Biochemist: The target is an acyl carrier protein from Cystobacterineae, with this sequence: MEAQTPVEPQAVSAYLTRLWSQLLQRDVNPSDDFFDVGGSSLAAIRMVMEVQSAYHIEIDVETFFEQSSINRLTDIIVKGVSQSAGAKKQ

The starting binder is a nanobody, numbered sequentially along its chain: QVQLVESGGGLVQPGGSLRLSCVASGFTSRRYLLNWFRQAPGKEREFVAGVVAGEGITYYADSVKGRFTVSRDDAKNTVYLQMNSLKPEDTGVYYCKRFDIPTKASLWGQGTQVTVSS

This is the structural model for those sequences.
Amino acid sequence: MEAQTPVEPQAVSAYLTRLWSQLLQRDVNPSDDFFDVGGSSLAAIRMVMEVQSAYHIEIDVETFFEQSSINRLTDIIVKGVSQSAGAKKQ
Amino acid sequence: QVQLVESGGGLVQPGGSLRLSCVASGFTSRRYLLNWFRQAPGKEREFVAGVVAGEGITYYADSVKGRFTVSRDDAKNTVYLQMNSLKPEDTGVYYCKRFDIPTKASLWGQGTQVTVSS
């Protein structure tokens, strides 16, 4: 497995925690709801776009709005990277 | 009580344009996501483009950036997908899906066929 960005769940969670803390200008926990800790719809879209670029995946924005936590997004990213790698191995 | 109805699909030559409409009725919230998806024969449904109502922020799959544009007419409760420079690979059934931000409820439209014939 050759990854340009760390894809282990703990590493993804750490990356997201740093990203959210920078965007929201506060400490955050992996279980926090993005909107409860001060996130806006604009910030959510910017965050999703940055994550898509970093991991070279497509993220369903609606899925993030459904469950807006780092824990949920971590699962989405790990699954998305695995599916992208599988398709390329065809 | 609540409905989404897509329209505007059809047959078009490569390089042509179509505008799809998604008309919503029965919804009370103005805070929603409206996403367009498409499904080609034998493939999984895939995201195309979307918009966050209120802020008007749009977002696009890489395969359609620069060719497709999402817009809204709030007075008509309608979201549009303007599709330009159409390619055979854009062929499929196009669906709108509305996600209500306050309630987390979602609904699919019935779909409209787009065929780009070369």
């Amino acid at each position: 497995m050759e990854a340009q960005t760390p894809v282990e769940p703990q590493a993804v969670s750490a990356y997201l925690t740093r990203l959210w803390s920078q965007l929201l200008q506060r400490d955050v926990n992996p279980s926090d709801d993005f909107f409860d800790v001060g996130g806006s719809s604009l910030a959510a879209i910017r965050m999703v776009m940055e994550v898509q670029s970093a991991y070279h995946i497509e993220i369903d924005v609606e899925t993030f709005f459904e469950q807006s936590s780092i824990n949920r997004l971590t699962d989405i990213i790990v699954k998305g990277v695995s599916q992208s790698a599988g398709a390329k191995k065809q | 009580q609540v409905q989404l109805v897509e329209s505007g699909g059809g047959l078009v030559q490569p390089g042509g344009s179509l505008r799809l409409s998604c008309v919503a009725s029965g919804f009370t919230s103005r805070r929603y996501l409206l996403n367009w998806f498409r499904q080609a024969p034998g493939k999984e449904r895939e995201f195309v483009a979307g918009v966050v109502a209120g802020e008007g922020i749009t977002y696009y799959a890489d395969s359609v950036k620069g060719r497709f544009t999402v817009s809204r007419d709030d007075a008509k409760n309608t979201v549009y997908l303007q599709m330009n420079s159409l390619k055979p690979e854009d062929t499929g059934v196009y669906y709108c899906k509305r996600f209500d931000i306050p309630t987390k409820a979602s609904l699919w439209g019935q779909g409209t066929q787009v065929t780009v014939s070369s």

Structural biologist: All structures and binding outcomes here are computed, not measured.

Biochemist: How does F99N change affinity for the target?

Structural biologist: It probably lowers it. The binder's Phe99, in CDR3, rests against the target's Glu62, Phe65 and Glu66. With asparagine there is no reliable docking, perhaps because a small polar group cannot replace the ring's surface.

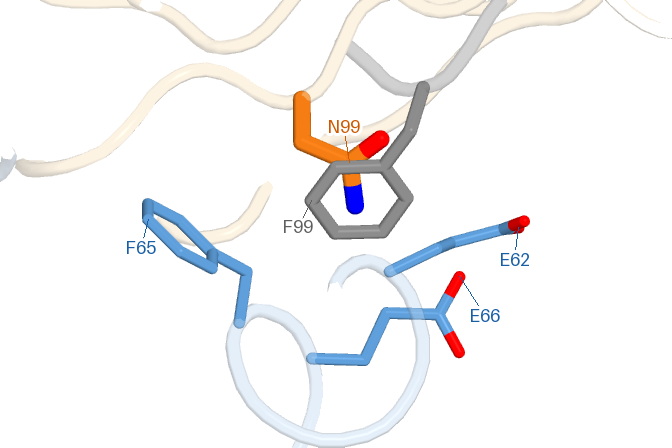
F99N near target Glu62, Phe65 and Glu66, with the old side chain gray, the new one orange and target residues blue. In every panel, a dashed line is a polar contact in that particular model; the description keeps to bonds found in a majority of the models.

Biochemist: Could F99W cost the binder some of its grip?

Structural biologist: Yes, the predicted grip loosens. Tryptophan is aromatic too, yet the complex becomes uncertain. Its double ring may be too large here.

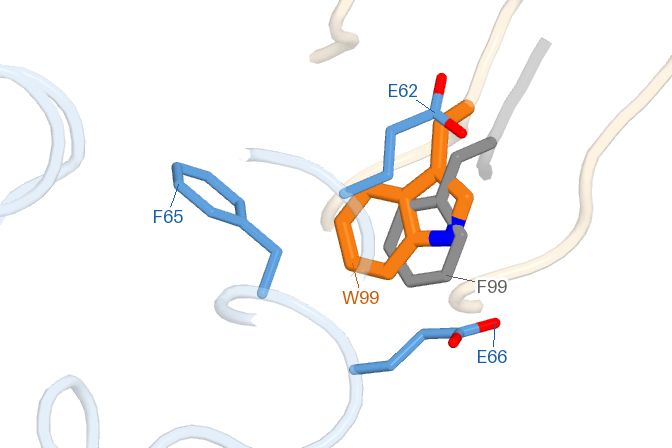
F99W beside target Glu62, Phe65 and Glu66.

Biochemist: How would you characterise the impact of E55D+F99L on the bound state?

Structural biologist: The modelled bound state is destabilised, with no dependable pose. The pair shortens the binder's Glu55, in CDR2, which only grazes target Ser41, and removes the ring at 99. Their effects cannot be separated here.

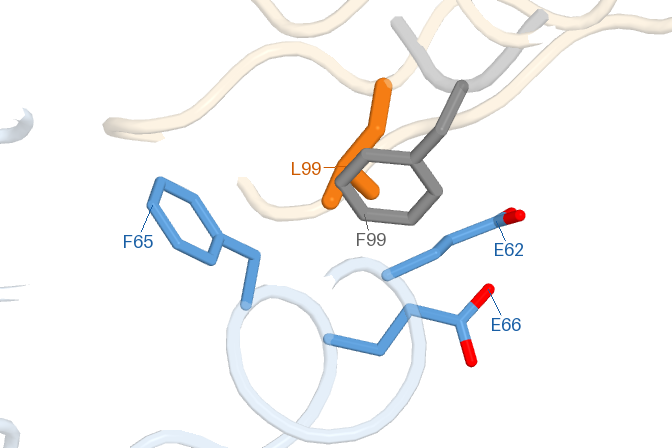
F99L with target Glu62, Phe65 and Glu66.

Biochemist: Can N35Y be regarded as beneficial for engagement of the target?

Structural biologist: No, it is predicted to be detrimental. The binder's Asn35, in CDR1, just reaches target Glu62. Tyrosine leaves the docking unresolved, possibly through crowding.

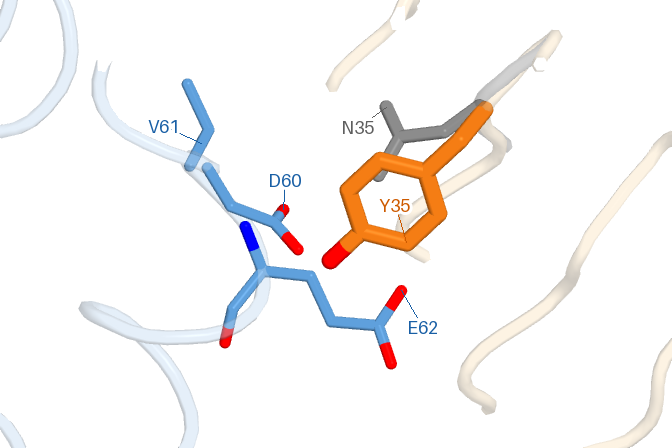
N35Y laid onto the earlier pose, near target Asp60, Val61 and Glu62.

Biochemist: What does F99V do to affinity?

Structural biologist: It probably lowers it. No trustworthy pose emerges. Valine is hydrophobic, but presumably too short to span target Glu62, Phe65 and Glu66 as phenylalanine does.

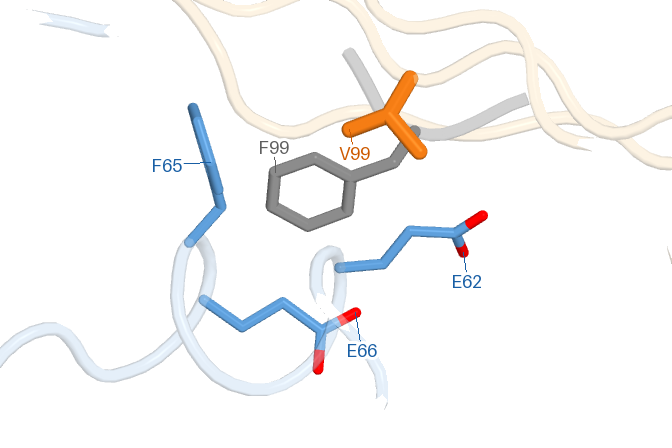
F99V alongside target Glu62, Phe65 and Glu66.

Biochemist: Could L33F weaken the binder's hold?

Structural biologist: Yes, the computed hold weakens. The binder's Leu33, in CDR1, nestles against target Glu62 and Phe65. Phenylalanine yields no convincing complex, suggesting little room for a rigid ring.

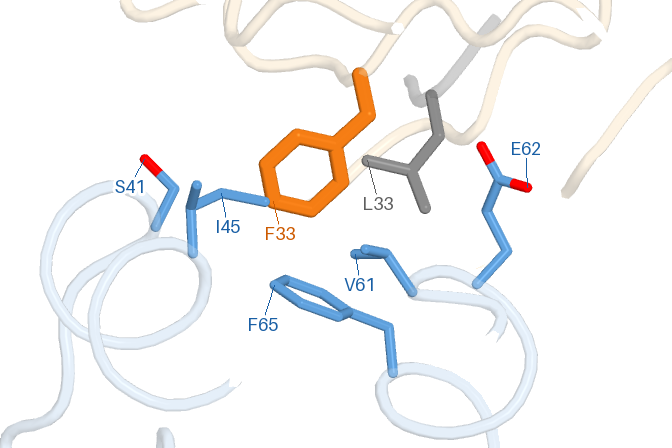
L33F among target Ser41, Ile45, Val61, Glu62 and Phe65.

Biochemist: What is the impact of V52I on the bound state?

Structural biologist: It is essentially unaltered in the prediction. The binder's Val52, in CDR2, contacts target Ile45. Isoleucine also reaches Ser41, without evident benefit, so the starting design remains the reference.

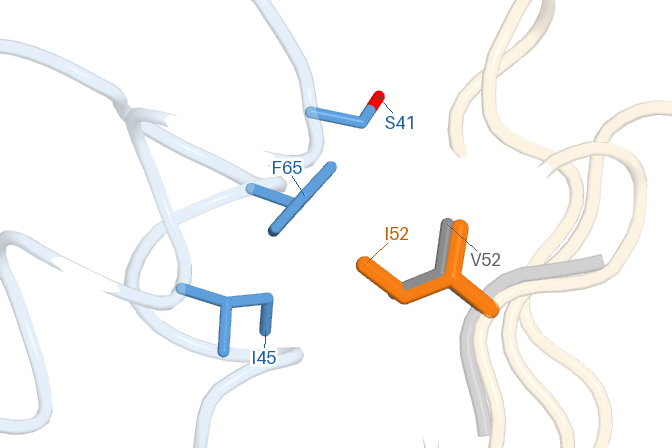
V52I near target Ser41, Ile45 and Phe65.

Biochemist: Is N35Q beneficial for engagement?

Structural biologist: Yes, it is predicted to help. Where asparagine grazes only target Glu62, the longer glutamine brushes Asp60 and Val61 too, and the binder's Ser106 gains a hydrogen bond to Glu62. A flexible amide may suit this acidic patch where a bulky ring does not. This variant becomes the reference.

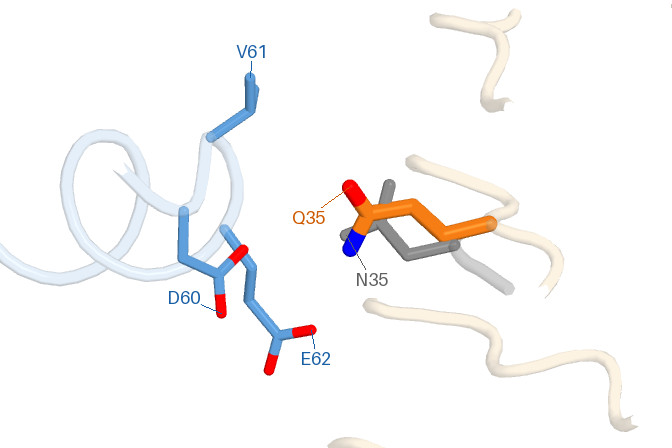
N35Q beside target Asp60, Val61 and Glu62.

Biochemist: How does Y59F change affinity?

Structural biologist: It probably leaves it about unchanged. In the binder's CDR2, either ring covers target Ile45, Met49 and Val61, so the hydroxyl seems dispensable. Elsewhere, binder Glu55 trades a hydrogen bond with the target's Leu42 backbone for one with Ser41, binder Lys97 gains a salt bridge to Asp60, and binder Leu33 loses Phe65. The reference keeps tyrosine.

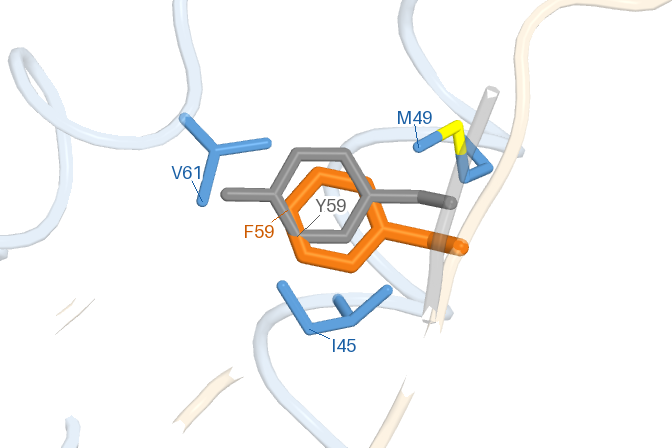
Y59F against target Ile45, Met49 and Val61.

Biochemist: Could F99L alone cost some grip?

Structural biologist: Yes, the predicted grip loosens sharply, and the pose becomes unreliable. Leucine is sizeable and hydrophobic, so a flat ring seems to be what suits target Glu62, Phe65 and Glu66.

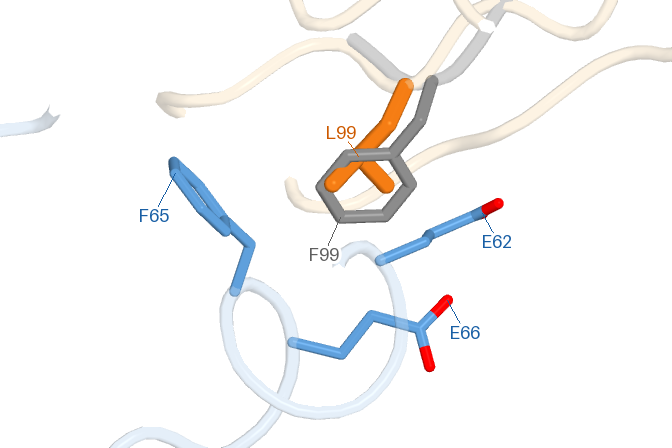
F99L near target Glu62, Phe65 and Glu66.

Biochemist: How would you characterise the bound state with Y59T?

Structural biologist: It is destabilised in the model, and the binder sits differently. Threonine retains target Met49 but loses Ile45 and Val61. It is probably too small to bridge that hydrophobic patch.

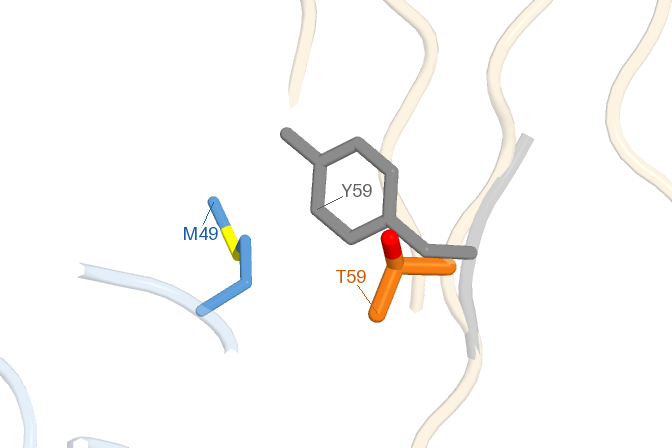
Y59T by target Met49, with the old binder laid onto the new pose.

Biochemist: Can I57V+Y59W be regarded as beneficial?

Structural biologist: Yes, the pair is predicted to be beneficial. At binder position 57, in CDR2, valine keeps target Leu42 and Ile45 but gives up Ser41. Tryptophan meets Ile45, Met49 and Val61 as tyrosine does, perhaps covering them more fully, though neither replacement can be credited alone. Both join N35Q in the reference.

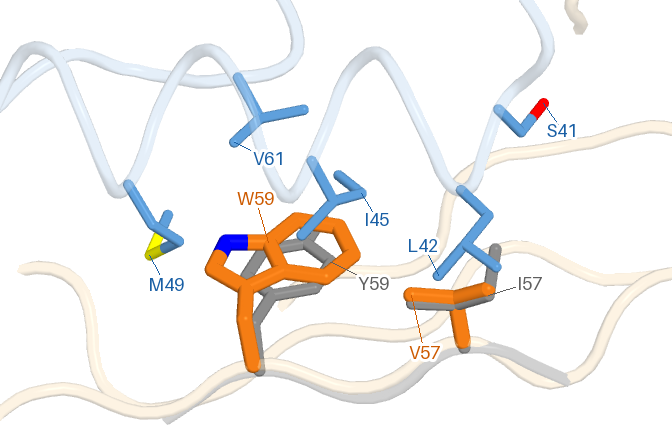
I57V+Y59W with target Ser41, Leu42, Ile45, Met49 and Val61.

Biochemist: How does F99Y affect affinity?

Structural biologist: It probably changes little. Tyrosine keeps target Glu62 and Glu66, although the Phe65 contact drops away. Preserving a six-membered aromatic ring appears sufficient. Phenylalanine stays in the reference.

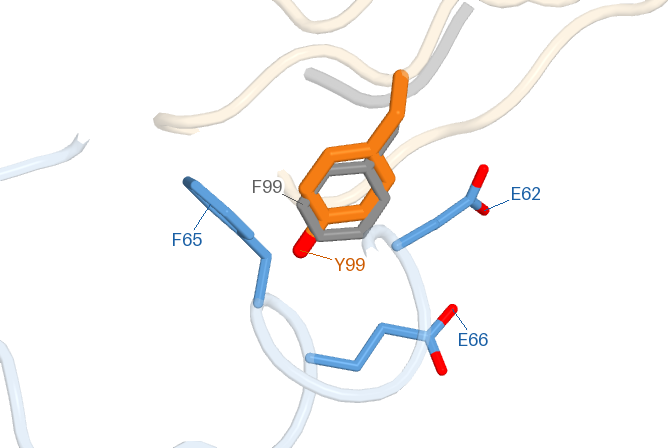
F99Y beside target Glu62, Phe65 and Glu66.

Biochemist: Could V52F loosen the grip?

Structural biologist: Yes, the modelled grip loosens greatly. Phenylalanine touches target Ser41 and Ile45, as valine now does, and binder Lys97 even gains a salt bridge to Asp60. These contacts do not explain the loss; the ring may simply fit badly.

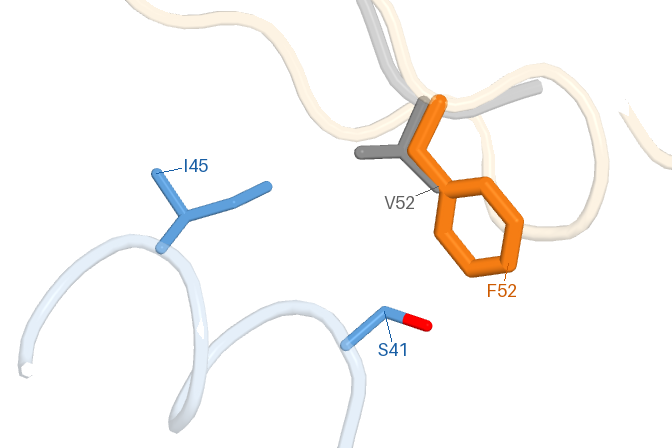
V52F against target Ser41 and Ile45.

Biochemist: What does V52L do to the bound state?

Structural biologist: It is predicted to stabilise it. Leucine keeps target Ser41 and Ile45 and adds Leu42. Branching farther from the backbone than valine or isoleucine, it may reach that hydrophobic neighbour without phenylalanine's bulk. The reference now carries V52L as well.

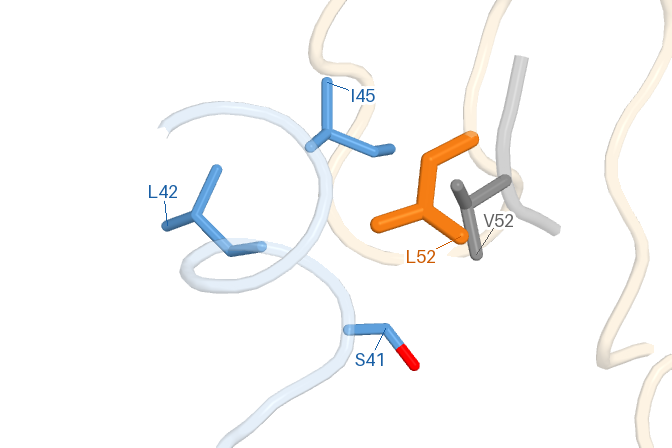
V52L among target Ser41, Leu42 and Ile45.

Biochemist: Does W59Y+F99N benefit engagement?

Structural biologist: No, it is predicted to be strongly detrimental, leaving no credible pose. The pair shrinks the ring over target Ile45, Met49 and Val61 and removes the one by Phe65. F99N is already unfavourable alone in the starting design, so it may account for much of this, but the shares are unknown.

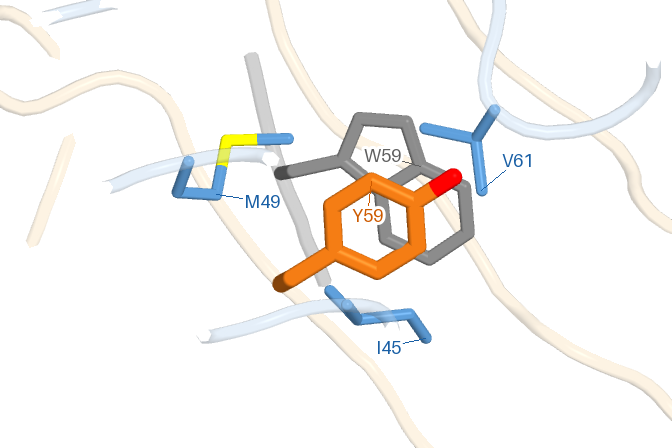
W59Y near target Ile45, Met49 and Val61.

Biochemist: How does E55R change affinity?

Structural biologist: It probably lowers it substantially. The binder's Glu55 now leans on target Leu42, whereas arginine hardly reaches it. Lost packing or the reversed charge could contribute, though so small a contact change does not explain so large a drop.

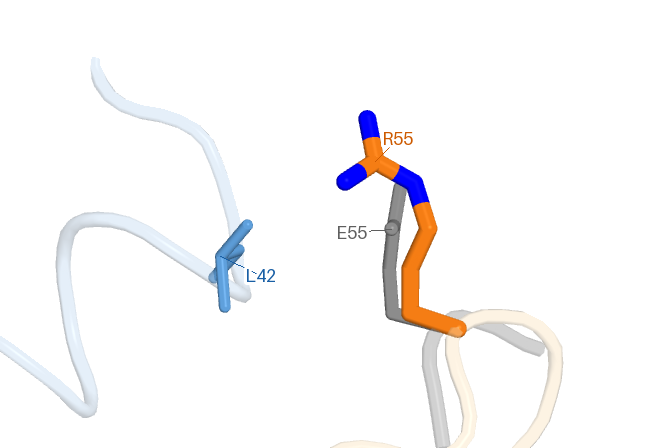
E55R next to target Leu42.

Biochemist: Could F99A cost the binder some grip?

Structural biologist: Yes, a great deal of its predicted grip, and its placement becomes uncertain. A methyl group presumably leaves a gap where the ring meets target Glu62, Phe65 and Glu66.

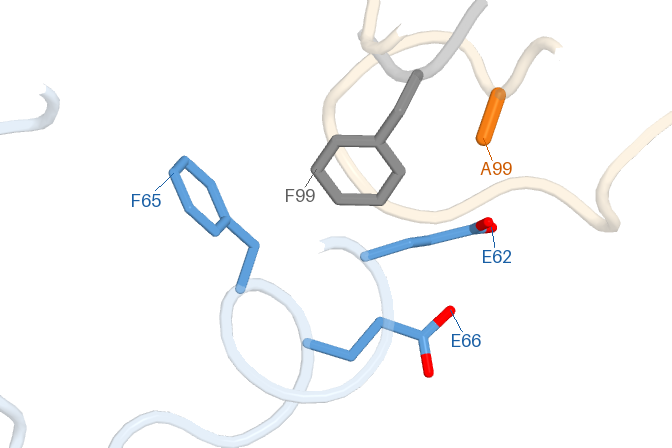
F99A with target Glu62, Phe65 and Glu66.

Biochemist: How would you characterise the impact of F99Y with Leu52 in place?

Structural biologist: The computed bound state is about as stable as before. Tyrosine now keeps the ring's contacts with target Glu62, Phe65 and Glu66, while binder Lys104 loses its hydrogen bond to the Glu66 backbone. The hydroxyl offers no apparent advantage, and the reference stands.

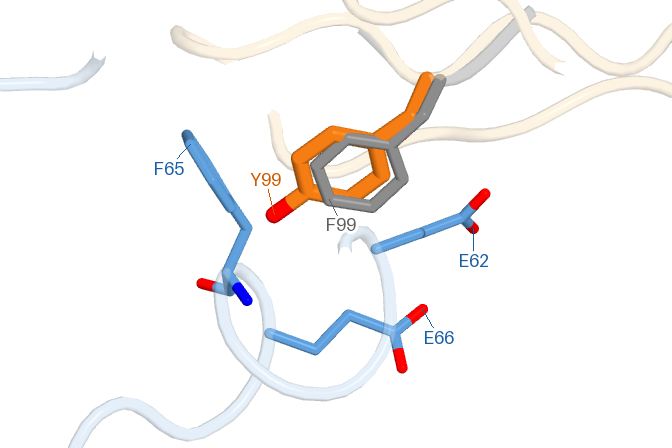
F99Y against target Glu62, Phe65 and Glu66.

Biochemist: Which design is best overall?

Structural biologist: The one carrying N35Q+V52L+I57V+Y59W. It is predicted to bind far better than the start, although its modelled interface is only moderately certain. Its sequence is: QVQLVESGGGLVQPGGSLRLSCVASGFTSRRYLLQWFRQAPGKEREFVAGVLAGEGVTWYADSVKGRFTVSRDDAKNTVYLQMNSLKPEDTGVYYCKRFDIPTKASLWGQGTQVTVSS

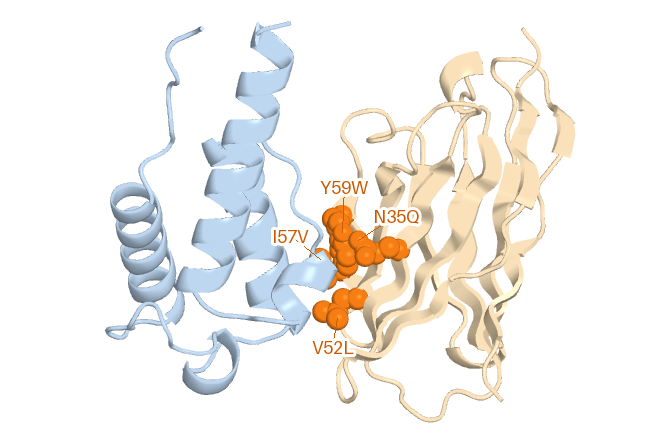
The whole final complex, with the target pale blue, the binder pale orange and side chains that differ from the start as orange spheres.

Biochemist: What does this target want from a binder?

Structural biologist: The predictions favour closely fitted hydrophobic side chains on its helices, with polar partners for its acidic residues. In CDR2, Leu52 and Val57 cover target Leu42, with Leu52 also reaching Ser41 and Ile45. Position 59 favours an aromatic ring over Ile45, Met49 and Val61, and the best combination has tryptophan there with valine at 57.

Around target Phe65, the binder needs phenylalanine or tyrosine at 99, supported by Leu33 and Ile101. Among its polar residues, Gln35 hydrogen-bonds to target Asp60 in the final model, Lys97 forms a salt bridge with Glu62, Ser106 hydrogen-bonds to that same glutamate, and Lys104 to the Glu66 backbone.

The predictions disfavour tryptophan or non-aromatic residues at binder position 99, phenylalanine at 33 or 52, tyrosine at 35, threonine at 59, and arginine in place of Glu55.